Exploring an antibody interface with a DUF2218 protein

The starting design is an antibody Fv, a pair of heavy-chain and light-chain variable domains, set against a DUF2218 domain-containing protein from Actinomycetes. The structures and binding effects described here come from prediction, so they are plausible estimates that have not been measured.

Target sequence: MTVLTSRADVPTEAPARYAKQLLSHLGRRTTWTTDGDTSSAEIAGGTGRVAVGDGVLTLVAEASDAETLGRVQHVLGSHLERFGQRSELTVTWTGDVAPGPTPPARGEHRRPAEHG

Starting design: VH: EVQLQESGPSLVKPSQTLSLTCSVTGDSLTRYLLSWIRKFPGNKLEYMGYIFNPDRANYHPSLKSRISITRDTSKNQYYLQLNSVTTEDTATYYCASAGQKVWGAGTTVTVSS VL: DIVLTQSPATLSVTPGDSVSLSCRASQSVDQDLHWYQQKSHESPRLLIKYVTELMSGIPSRFSGSGSGTDFTLSINSVETEDFGMYFCQQKYSDPLTFGGGTKLEIK

This is the structural model for those sequences.
């Protein structure tokens, strides 16, 4: 069984607040399990994780295939970027599915198809 | 091991621009957030704003029209500019790492004619 | 803006006394409340994050409690090195704000 994993470290002075917003919004359709500073849930057929650190919010996407991994990344990343729009938060993914090939223009939403 | 040190003028005239530098040693902060905080006479602290990768900044709303926080990753330096200063900008200015875990020593700036 | 009100403004004690410093928020800050110490001629130092989490190297005589709008920093058996200013900070809502501080001084 192969698990693809991707991570995004999002610098912010309000990591706990953005985590709470993300968990609350997505918790309408899934159940979050929290262990310490890390919360996990099924997202778009894969696993999403949200970890609160010092001045950073860490997102982790896990899935058995690249298309599902891309959907997890998109759900987590696009919602966080929307919540952090005034602060211009940007989610950049690393790991098994590399970030997209083209940087976005100022203020534009990231590619809608971040699927592999 | 991360060390921060502020530098810049100790005296600035009203209406001028206050420019400060935060020098970082012991680690690279290119992936981390750096913030500026000031302490007024009378021990009031104000969080001014921060900069993070990829060179985006967030500012206190009352300062947004006249503040700029930037960086030079090749020099491991961060900069604060505050335009159109008044005597009310007299304070000790600090830079601090993410989560305010490490603070610089601070630099006192007086705004006076 | 969320206003943090610290009381008392000054607390005069003898080493060995146990003390509590109050921080009250104008609206709920959940658990996003942090404590700093600033001694004379030093920079602030983070003591406690998220109400109760002691930073590495901070003596166990320091502790934090509270939630929502009411928070307390406790020092059991104050030592001479503890005198100085104590500030609370909220990171729940922008702009991030600090309390006005409590000065802990020798009686």
């Amino acid at each position: 069984m192969t698990v693809l994993t991707s991570r995004a470290d999002v610098p912010t002075e309000a990591p706990a607040r953005y985590a709470k917003q993300l968990l609350s919004h997505l918790g309408r359709r899934t159940t979050w399990t929290t262990d310490g500073d890390t919360s996990s849930a099924e997202i778009a057929g894969g696993t999403g994780r949200v970890a609160v650190g010092d001045g950073v919010l860490t997102l982790v996407a896990e899935a058995s295939d690249a298309e599902t991994l891309g959907r997890v990344q998109h759900v987590l990343g696009s919602h966080l970027e929307r919540f952090g729009q005034r602060s211009e938060l940007t989610v950049t993914w690393t790991g098994d599915v590399a970030p997209g090939p083209t940087p976005p223009a100022r203020g534009e939403h990231r590619r809608p198809a971040e699927h592999g | 091991e991360v060390q921060l040190q502020e530098s810049g003028p100790s005296l600035v005239k009203p209406s001028q621009t206050l420019s400060l530098t935060c020098s970082v040693t012991g680690d690279s902060l290119t992936r981390y957030l750096l913030s500026w905080i000031r302490k007024f006479p009378g021990n009031k602290l104000e969080y001014m704003g921060y900069i993070f990768n990829p060179d985006r900044a967030n500012y206190h709303p009352s300062l947004k029209s006249r503040i700029s926080i930037t960086r030079d990753t090749s020099k491991n330096q961060y900069y604060l500019q505050l335009n159109s200063v008044t005597t009310e900008d007299t304070a000790t200015y600090y830079c601090a790492s993410a989560g305010q875990k490490v603070w610089g020593a601070g630099t006192t700036v007086t705004v006076s004619s | 803006d969320i206003v943090l009100t610290q009381s008392p403004a000054t607390l005069s004690v003898t080493p060995g006394d146990s003390v509590s410093l109050s921080c009250r928020a104008s609206q709920s800050v959940d658990q996003d409340l942090h404590w700093y110490q600033q001694k004379s001629h030093e920079s602030p130092r983070l003591l406690i994050k998220y109400v109760t989490e002691l930073m590495s190297g901070i003596p166990s005589r320091f502790s934090g409690s509270g939630s929502g709008t009411d928070f307390t920093l406790s020092i059991n058996s104050v030592e001479t090195e503890d005198f100085g200013m104590y500030f609370c900070q909220q990171k729940y809502s922008d702009p991030l704000t600090f309390g006005g501080g409590t000065k802990l001084e020798i009686k």

Residues are numbered sequentially along each chain, without a standard antibody scheme. The Fv sits over the target's stretch from Pro11 to Lys20, where a strand runs through a loop into a helix, and several of its side chains gather around Glu13 in that loop. Heavy-chain Lys101 and light-chain Lys49 pair with the target's Asp54, while the second heavy-chain binding loop reaches the target's Ser87 and Glu88. Each design adds one replacement to the running best, which is initially this starting design.

The first design changes heavy-chain leucine 33, which rests against the target's Thr12 and Glu13, to glutamate. Predicted binding is greatly reduced, and the complex has no reliable arrangement. The site probably needs leucine's nonpolar fit, and a negative charge beside the target's Glu13 may add to the cost.

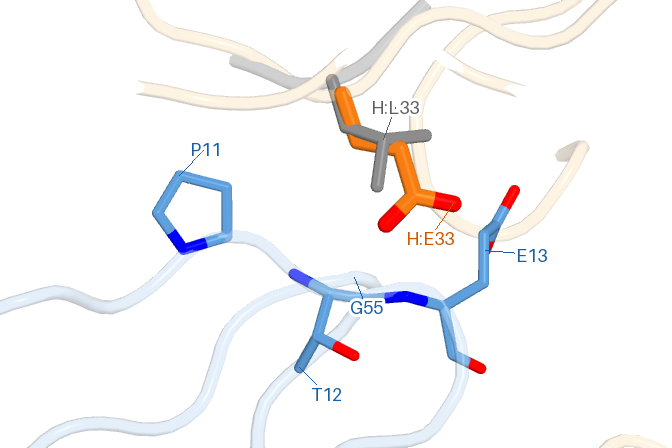
Heavy-chain leucine 33 to glutamate, laid onto the earlier pose near the target's Pro11, Thr12, Glu13 and Gly55, with the old side chain gray, the new one orange and target residues blue. The close-ups each come from a single predicted structure, whose polar contacts are dashed; the description keeps to bonds found in a majority of the models.

Light-chain Tyr50 lies against Ala16 in the target's helix. Changing tyrosine 50 to tryptophan sharply reduces predicted binding and leaves the placement of the antibody uncertain. Both residues are aromatic, but the larger double ring may not fit so close to the helix.

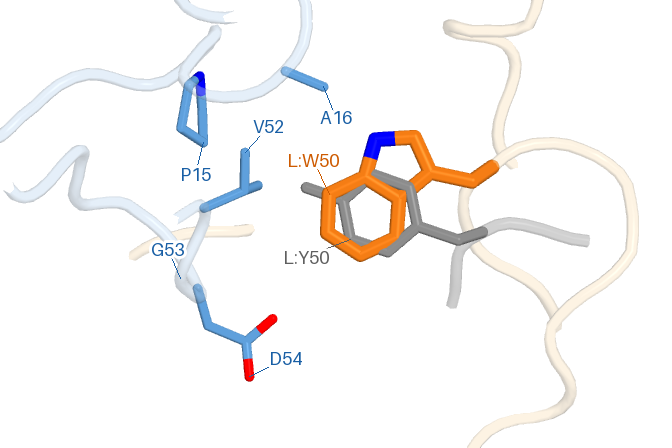
Light-chain tyrosine 50 to tryptophan, near the target's Pro15, Ala16, Val52 and Asp54.

Next comes heavy-chain glutamine 100 to glycine, at a residue that hydrogen-bonds to the target's Glu13. Predicted binding is much reduced, with no dependable pose. Glycine has no side chain to make that bond, and its flexibility may also loosen the third heavy-chain loop.

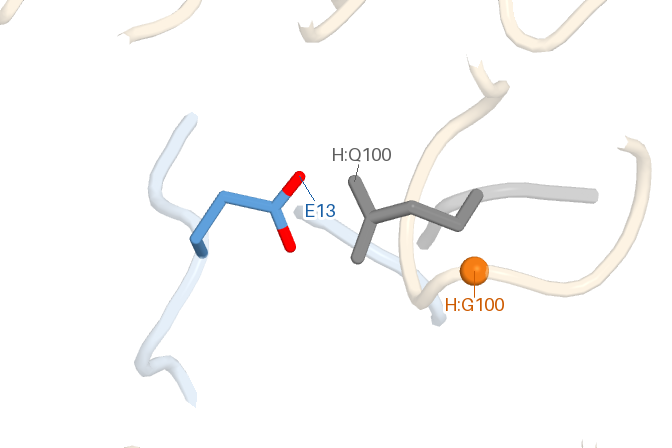
Heavy-chain glutamine 100 to glycine, with the target's Glu13.

Light-chain Asp30 forms a salt bridge, a close pairing of opposite charges, with the target's Lys20. With aspartate 30 to asparagine, predicted binding is essentially unchanged, and the running best stays. The neutral amide only grazes the lysine, suggesting that the bridge contributes little, perhaps because water competes for both charges.

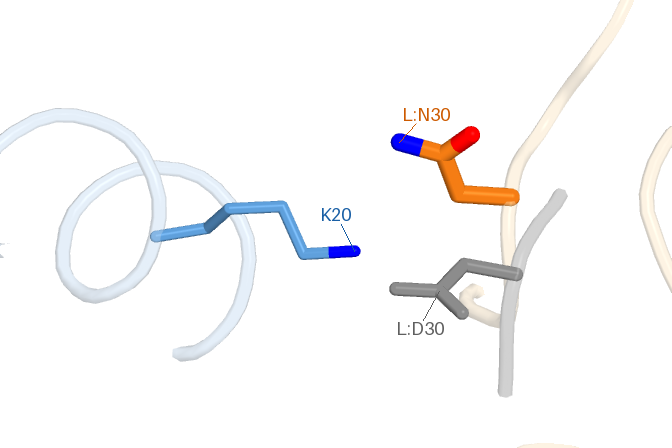
Light-chain aspartate 30 to asparagine, with the target's Lys20.

Heavy-chain serine 35 to histidine enlarges a residue that only just reaches the target's Glu13. The design leaves predicted binding about where it was and is not kept. Histidine presses against the glutamate and hydrogen-bonds to it, while heavy-chain Tyr47 loses those same interactions. One partner seems simply to stand in for another.

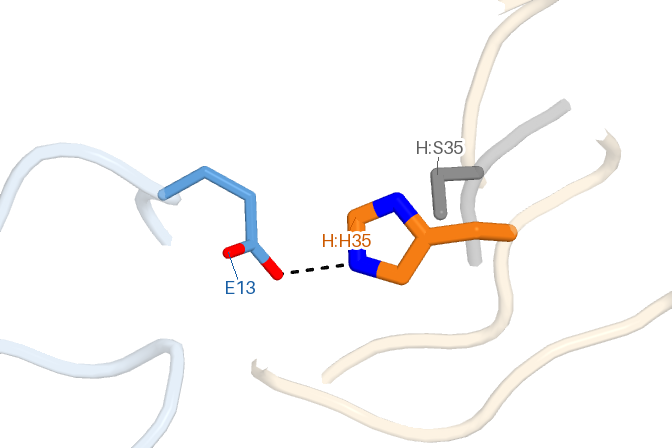
Heavy-chain serine 35 to histidine, with the target's Glu13.

At the same spot beside the target's Glu13, another design takes heavy-chain serine 35 to tyrosine. This time predicted binding is greatly reduced, and no trustworthy pose emerges. The space apparently accommodates histidine but not the longer tyrosine.

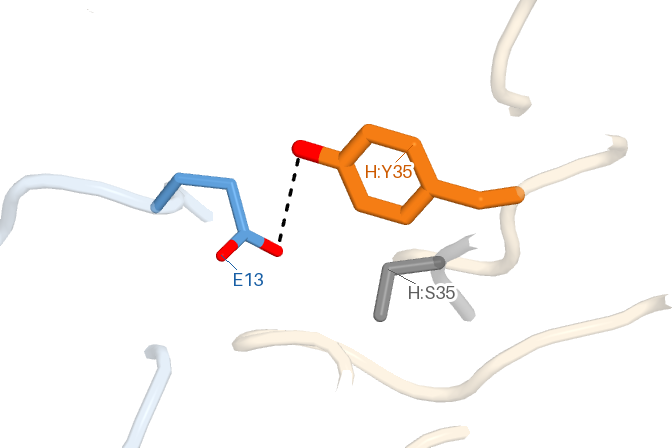
Heavy-chain serine 35 to tyrosine, with the target's Glu13.

Light-chain Asp94 makes only faint contact with the target's Arg17 and Ser87. Changing aspartate 94 to histidine reduces predicted binding and leaves the pose in doubt. A small acid may suit the neighborhood of an arginine better than a bulkier, mostly neutral ring does.

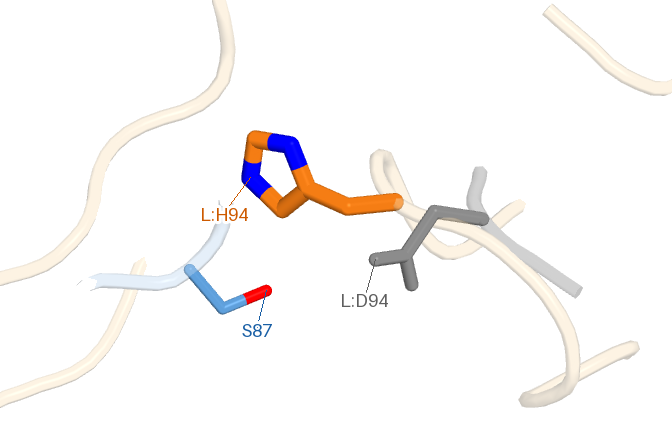
Light-chain aspartate 94 to histidine, with the target's Ser87.

In the third heavy-chain loop, Ala98 brushes the target's Asp54 and Gly55. The replacement here is alanine 98 to proline. Predicted binding is greatly improved, and this design becomes the running best.

Proline itself only skims those residues and the target's Glu13. Elsewhere, heavy-chain Tyr32 settles against the target's Pro11, and heavy-chain Ser35 takes over from Tyr47 in hydrogen-bonding to the glutamate. Because proline restricts the backbone, a plausible explanation is that it holds the loop in a shape that suits the target.

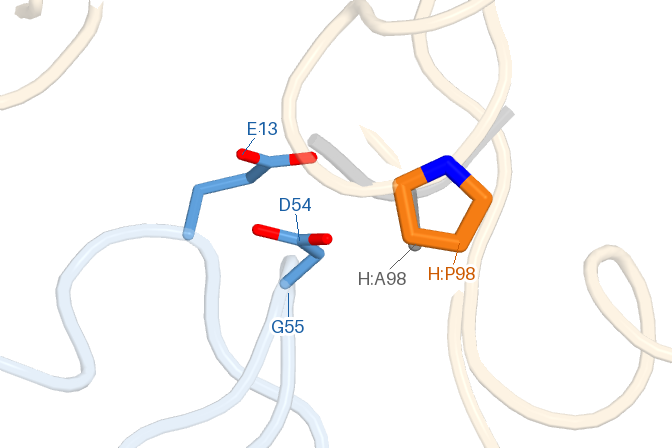
Heavy-chain alanine 98 to proline, near the target's Glu13, Asp54 and Gly55.

With the proline in place, the next design changes heavy-chain tyrosine 50, whose ring lies against the target's Glu13, to leucine. The result is a large reduction in predicted binding. Leucine hardly reaches the glutamate, and heavy-chain Leu33 and Ser35 lose hold of it too, although Tyr47 reconnects. Heavy-chain Tyr32 also leaves the target's Pro11. The broad ring probably forms a wall of the pocket that leucine cannot supply.

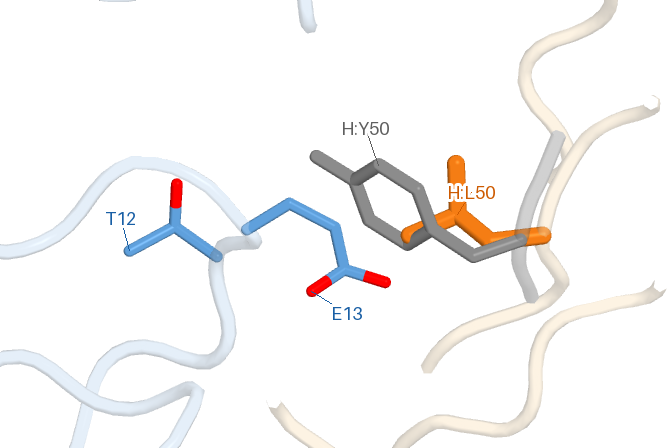
Heavy-chain tyrosine 50 to leucine, with the target's Thr12 and Glu13.

Heavy-chain Leu33 now lies across the target's Pro11, Thr12 and Glu13. When the replacement is leucine 33 to arginine, predicted binding is heavily reduced and the antibody finds no convincing position. Since both an acid and a base fare poorly here, nonpolar fit seems to matter more than complementing the glutamate's charge.

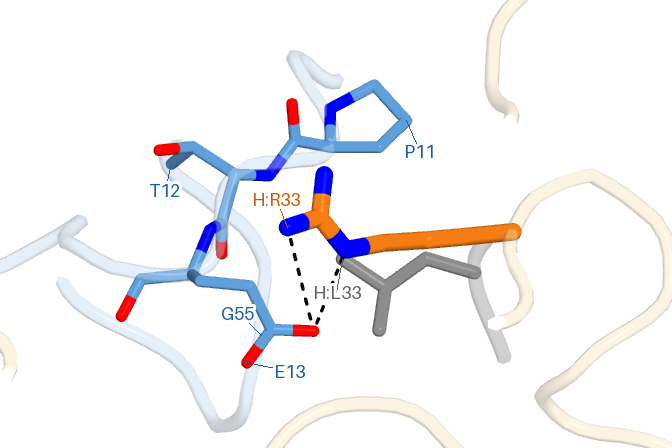
Heavy-chain leucine 33 to arginine, near the target's Pro11, Thr12, Glu13 and Gly55.

Heavy-chain serine 97 to aspartate alters a residue in marginal contact with the target's Glu13. Predicted binding is reduced. The aspartate stays just as peripheral, and light-chain Tyr92 gains contact with the target's Arg17. However, light-chain Asp94 loses the salt bridge it makes to that arginine in the running best, and heavy-chain Tyr32 comes away from the target's Pro11. An extra negative charge near the glutamate may unsettle the pocket.

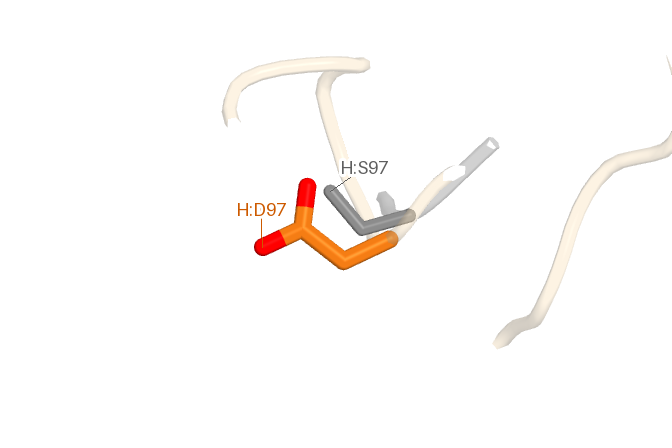
Heavy-chain serine 97 to aspartate, with no target residue close enough to be drawn.

Heavy-chain Tyr32 rests on the target's Pro11 in the running best. Changing tyrosine 32 to lysine improves predicted binding, so the replacement is carried forward alongside the proline.

The lysine makes no consistent contact with the target. Heavy-chain Tyr47 returns to the target's Glu13, while heavy-chain Ser35 and the backbone of heavy-chain Gly99 lose their hydrogen bonds to it. The bridge from light-chain Asp94 to the target's Arg17 also goes. These contacts do not explain the gain, though longer-range attraction to the target's acidic residues could contribute.

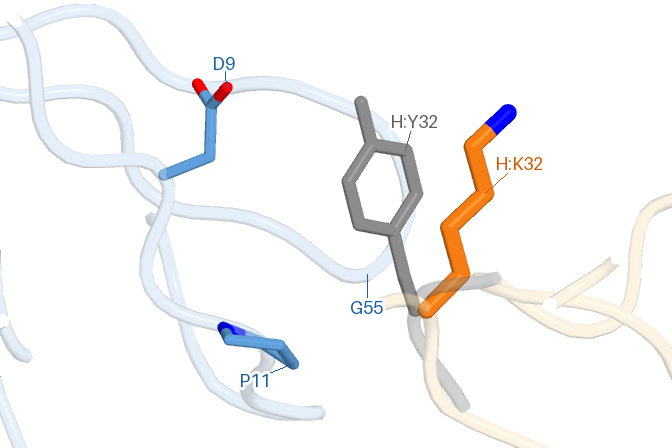
Heavy-chain tyrosine 32 to lysine, near the target's Asp9, Pro11 and Gly55.

Light-chain Tyr92 uses its backbone to hydrogen-bond to the target's Arg17. After tyrosine 92 to aspartate, predicted binding is effectively unchanged, and the tyrosine is retained. The backbone bond survives, and the aspartate pairs with the target's Lys20. Light-chain Lys91 and Asp94 also gain a backbone hydrogen bond and a salt bridge, respectively, to the arginine. These polar contacts may only repay the cost of shedding water.

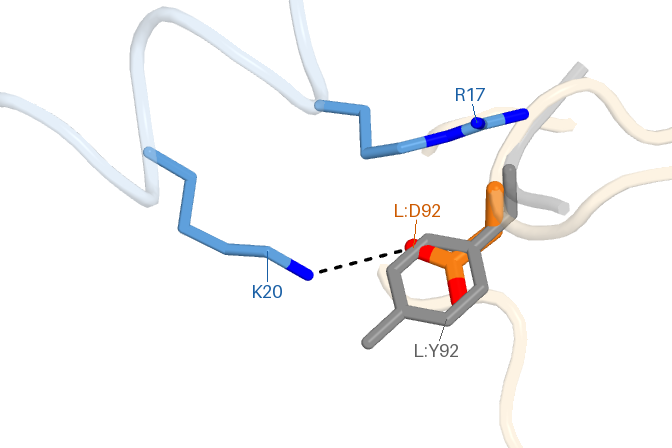
Light-chain tyrosine 92 to aspartate, with the target's Arg17 and Lys20.

Nearby, light-chain aspartate 32 to glutamate lengthens a side chain that just skirts the target's Ala16 and Arg17. Predicted binding shows no real change, and the running best stands. The glutamate reaches the arginine's backbone and makes a hydrogen bond, whose benefit may be offset by restraining a more flexible side chain.

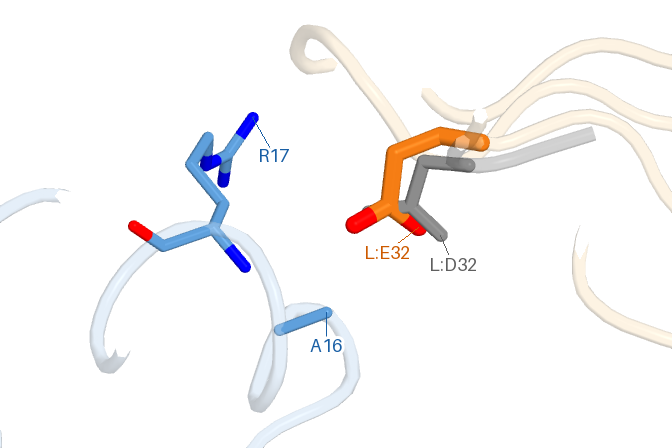
Light-chain aspartate 32 to glutamate, with the target's Ala16 and Arg17.

In the running best, heavy-chain Leu33 contacts the target's Gly55 as well as Pro11, Thr12 and Glu13. Changing leucine 33 to glutamine reduces predicted binding steeply, and no reliable pose remains. Glutamine is uncharged and similar in size, so the likely problem is its polarity or the loss of leucine's branched shape.

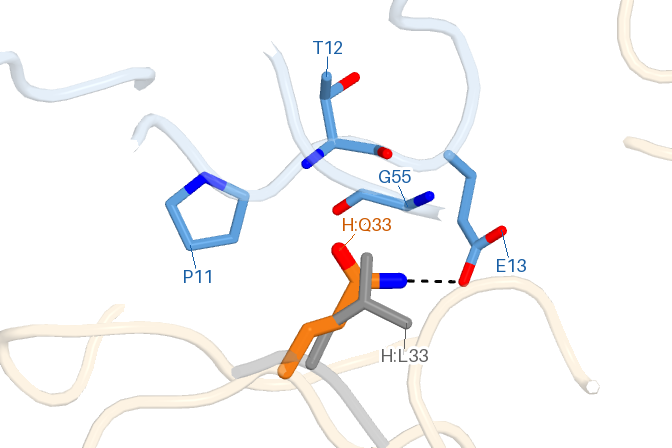
Heavy-chain leucine 33 to glutamine, near the target's Pro11, Thr12, Glu13 and Gly55.

Light-chain Lys91 forms a salt bridge with the target's Glu13, and lysine 91 to arginine keeps the positive charge in a broader, flatter group. Predicted binding is improved, making this the new running best. The arginine only lightly touches the target's Glu13 and Ala14, with no salt bridge, while heavy-chain Ser35 regains its hydrogen bond to the glutamate. The benefit may come indirectly from a better-seated pocket, but the contacts leave that open.

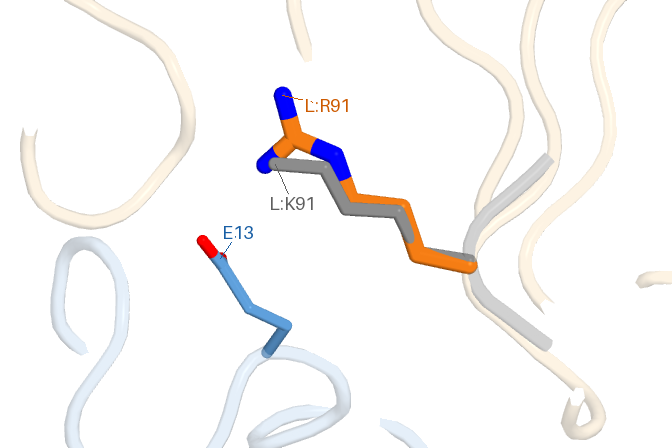
Light-chain lysine 91 to arginine, with the target's Glu13.

Heavy-chain leucine 33 to tryptophan puts a large aromatic residue where leucine meets the target's Pro11, Thr12, Glu13 and Gly55. Predicted binding is greatly reduced, again without a credible pose. Being hydrophobic is apparently not enough. Together, the replacements at this position suggest a snug space that needs a compact, nonpolar side chain.

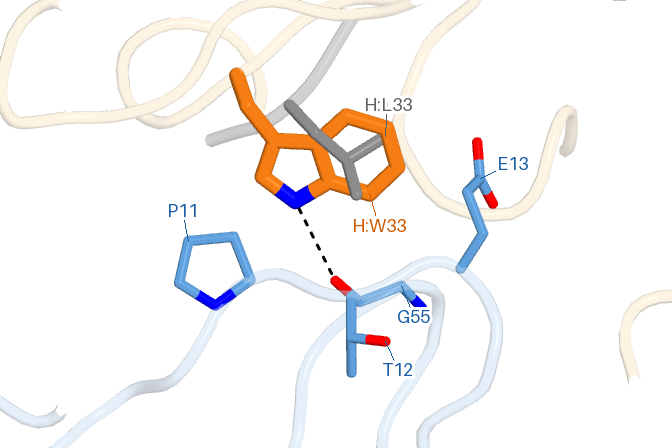
Heavy-chain leucine 33 to tryptophan, near the target's Pro11, Thr12, Glu13 and Gly55.

Heavy-chain Arg56 lies along the target's Glu88 and forms a salt bridge with it. With arginine 56 to tyrosine, predicted binding is reduced. The pose shifts, and tyrosine contacts the target's Glu88 and Pro112 and hydrogen-bonds to the target's Ser87 backbone. Meanwhile, heavy-chain Leu33 loses the target's Gly55, and heavy-chain Ser35 loses its bond to the target's Glu13. The charge pair probably helps keep the antibody aligned.

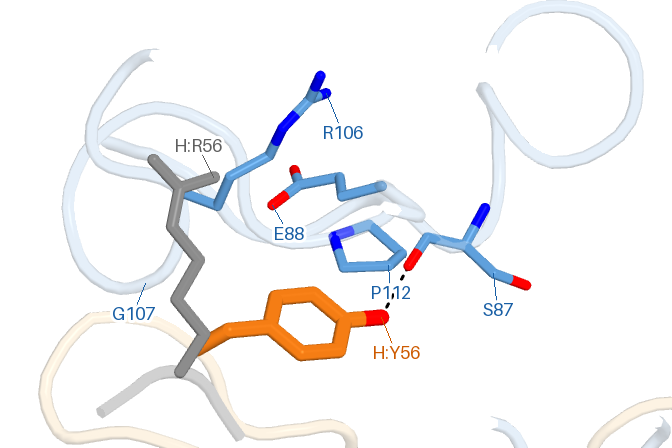
Heavy-chain arginine 56 to tyrosine, with the old binder laid onto the new pose near the target's Ser87, Glu88 and Pro112.

The best design overall combines heavy-chain alanine 98 to proline, heavy-chain tyrosine 32 to lysine and light-chain lysine 91 to arginine. Its predicted binding is greatly improved over the start, and its interface is modelled with confidence.

Final design: VH: EVQLQESGPSLVKPSQTLSLTCSVTGDSLTRKLLSWIRKFPGNKLEYMGYIFNPDRANYHPSLKSRISITRDTSKNQYYLQLNSVTTEDTATYYCASPGQKVWGAGTTVTVSS VL: DIVLTQSPATLSVTPGDSVSLSCRASQSVDQDLHWYQQKSHESPRLLIKYVTELMSGIPSRFSGSGSGTDFTLSINSVETEDFGMYFCQQRYSDPLTFGGGTKLEIK

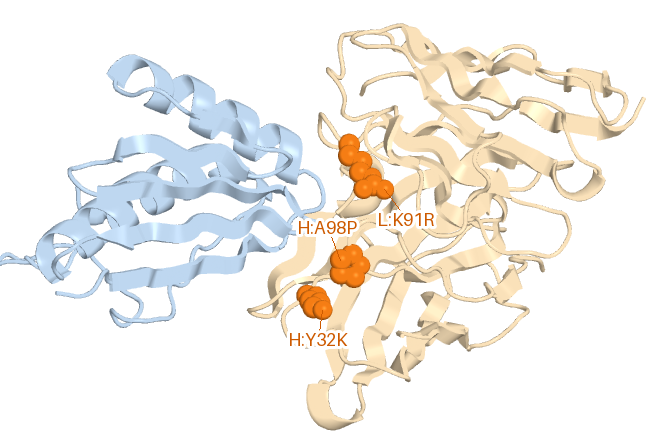
The whole final complex, with the target pale blue, the binder pale orange and side chains that differ from the start shown as orange spheres.

For this target, the predictions favor a closely fitted pocket around Glu13. They prefer compact, nonpolar leucine at heavy-chain 33, the tyrosine ring at heavy-chain 50 and hydrogen-bonding glutamine at heavy-chain 100, with serine or histidine at heavy-chain 35. Around that core, they favor tyrosine at light-chain 50 against the target's Ala16, arginine at heavy-chain 56 against the target's Glu88, and a small acid at light-chain 94. The lysines pairing with the target's Asp54 persist, but their importance is untested.

The predicted gains come from residues with little direct contact: a rigid proline at heavy-chain 98 and positive side chains at heavy-chain 32 and light-chain 91. Extra polar contacts to the target's Arg17 and Lys20 bring no clear predicted benefit. The changes to avoid are polar or bulky replacements at heavy-chain 33, oversized rings at heavy-chain 35 or light-chain 50, and new acids close to the target's Glu13.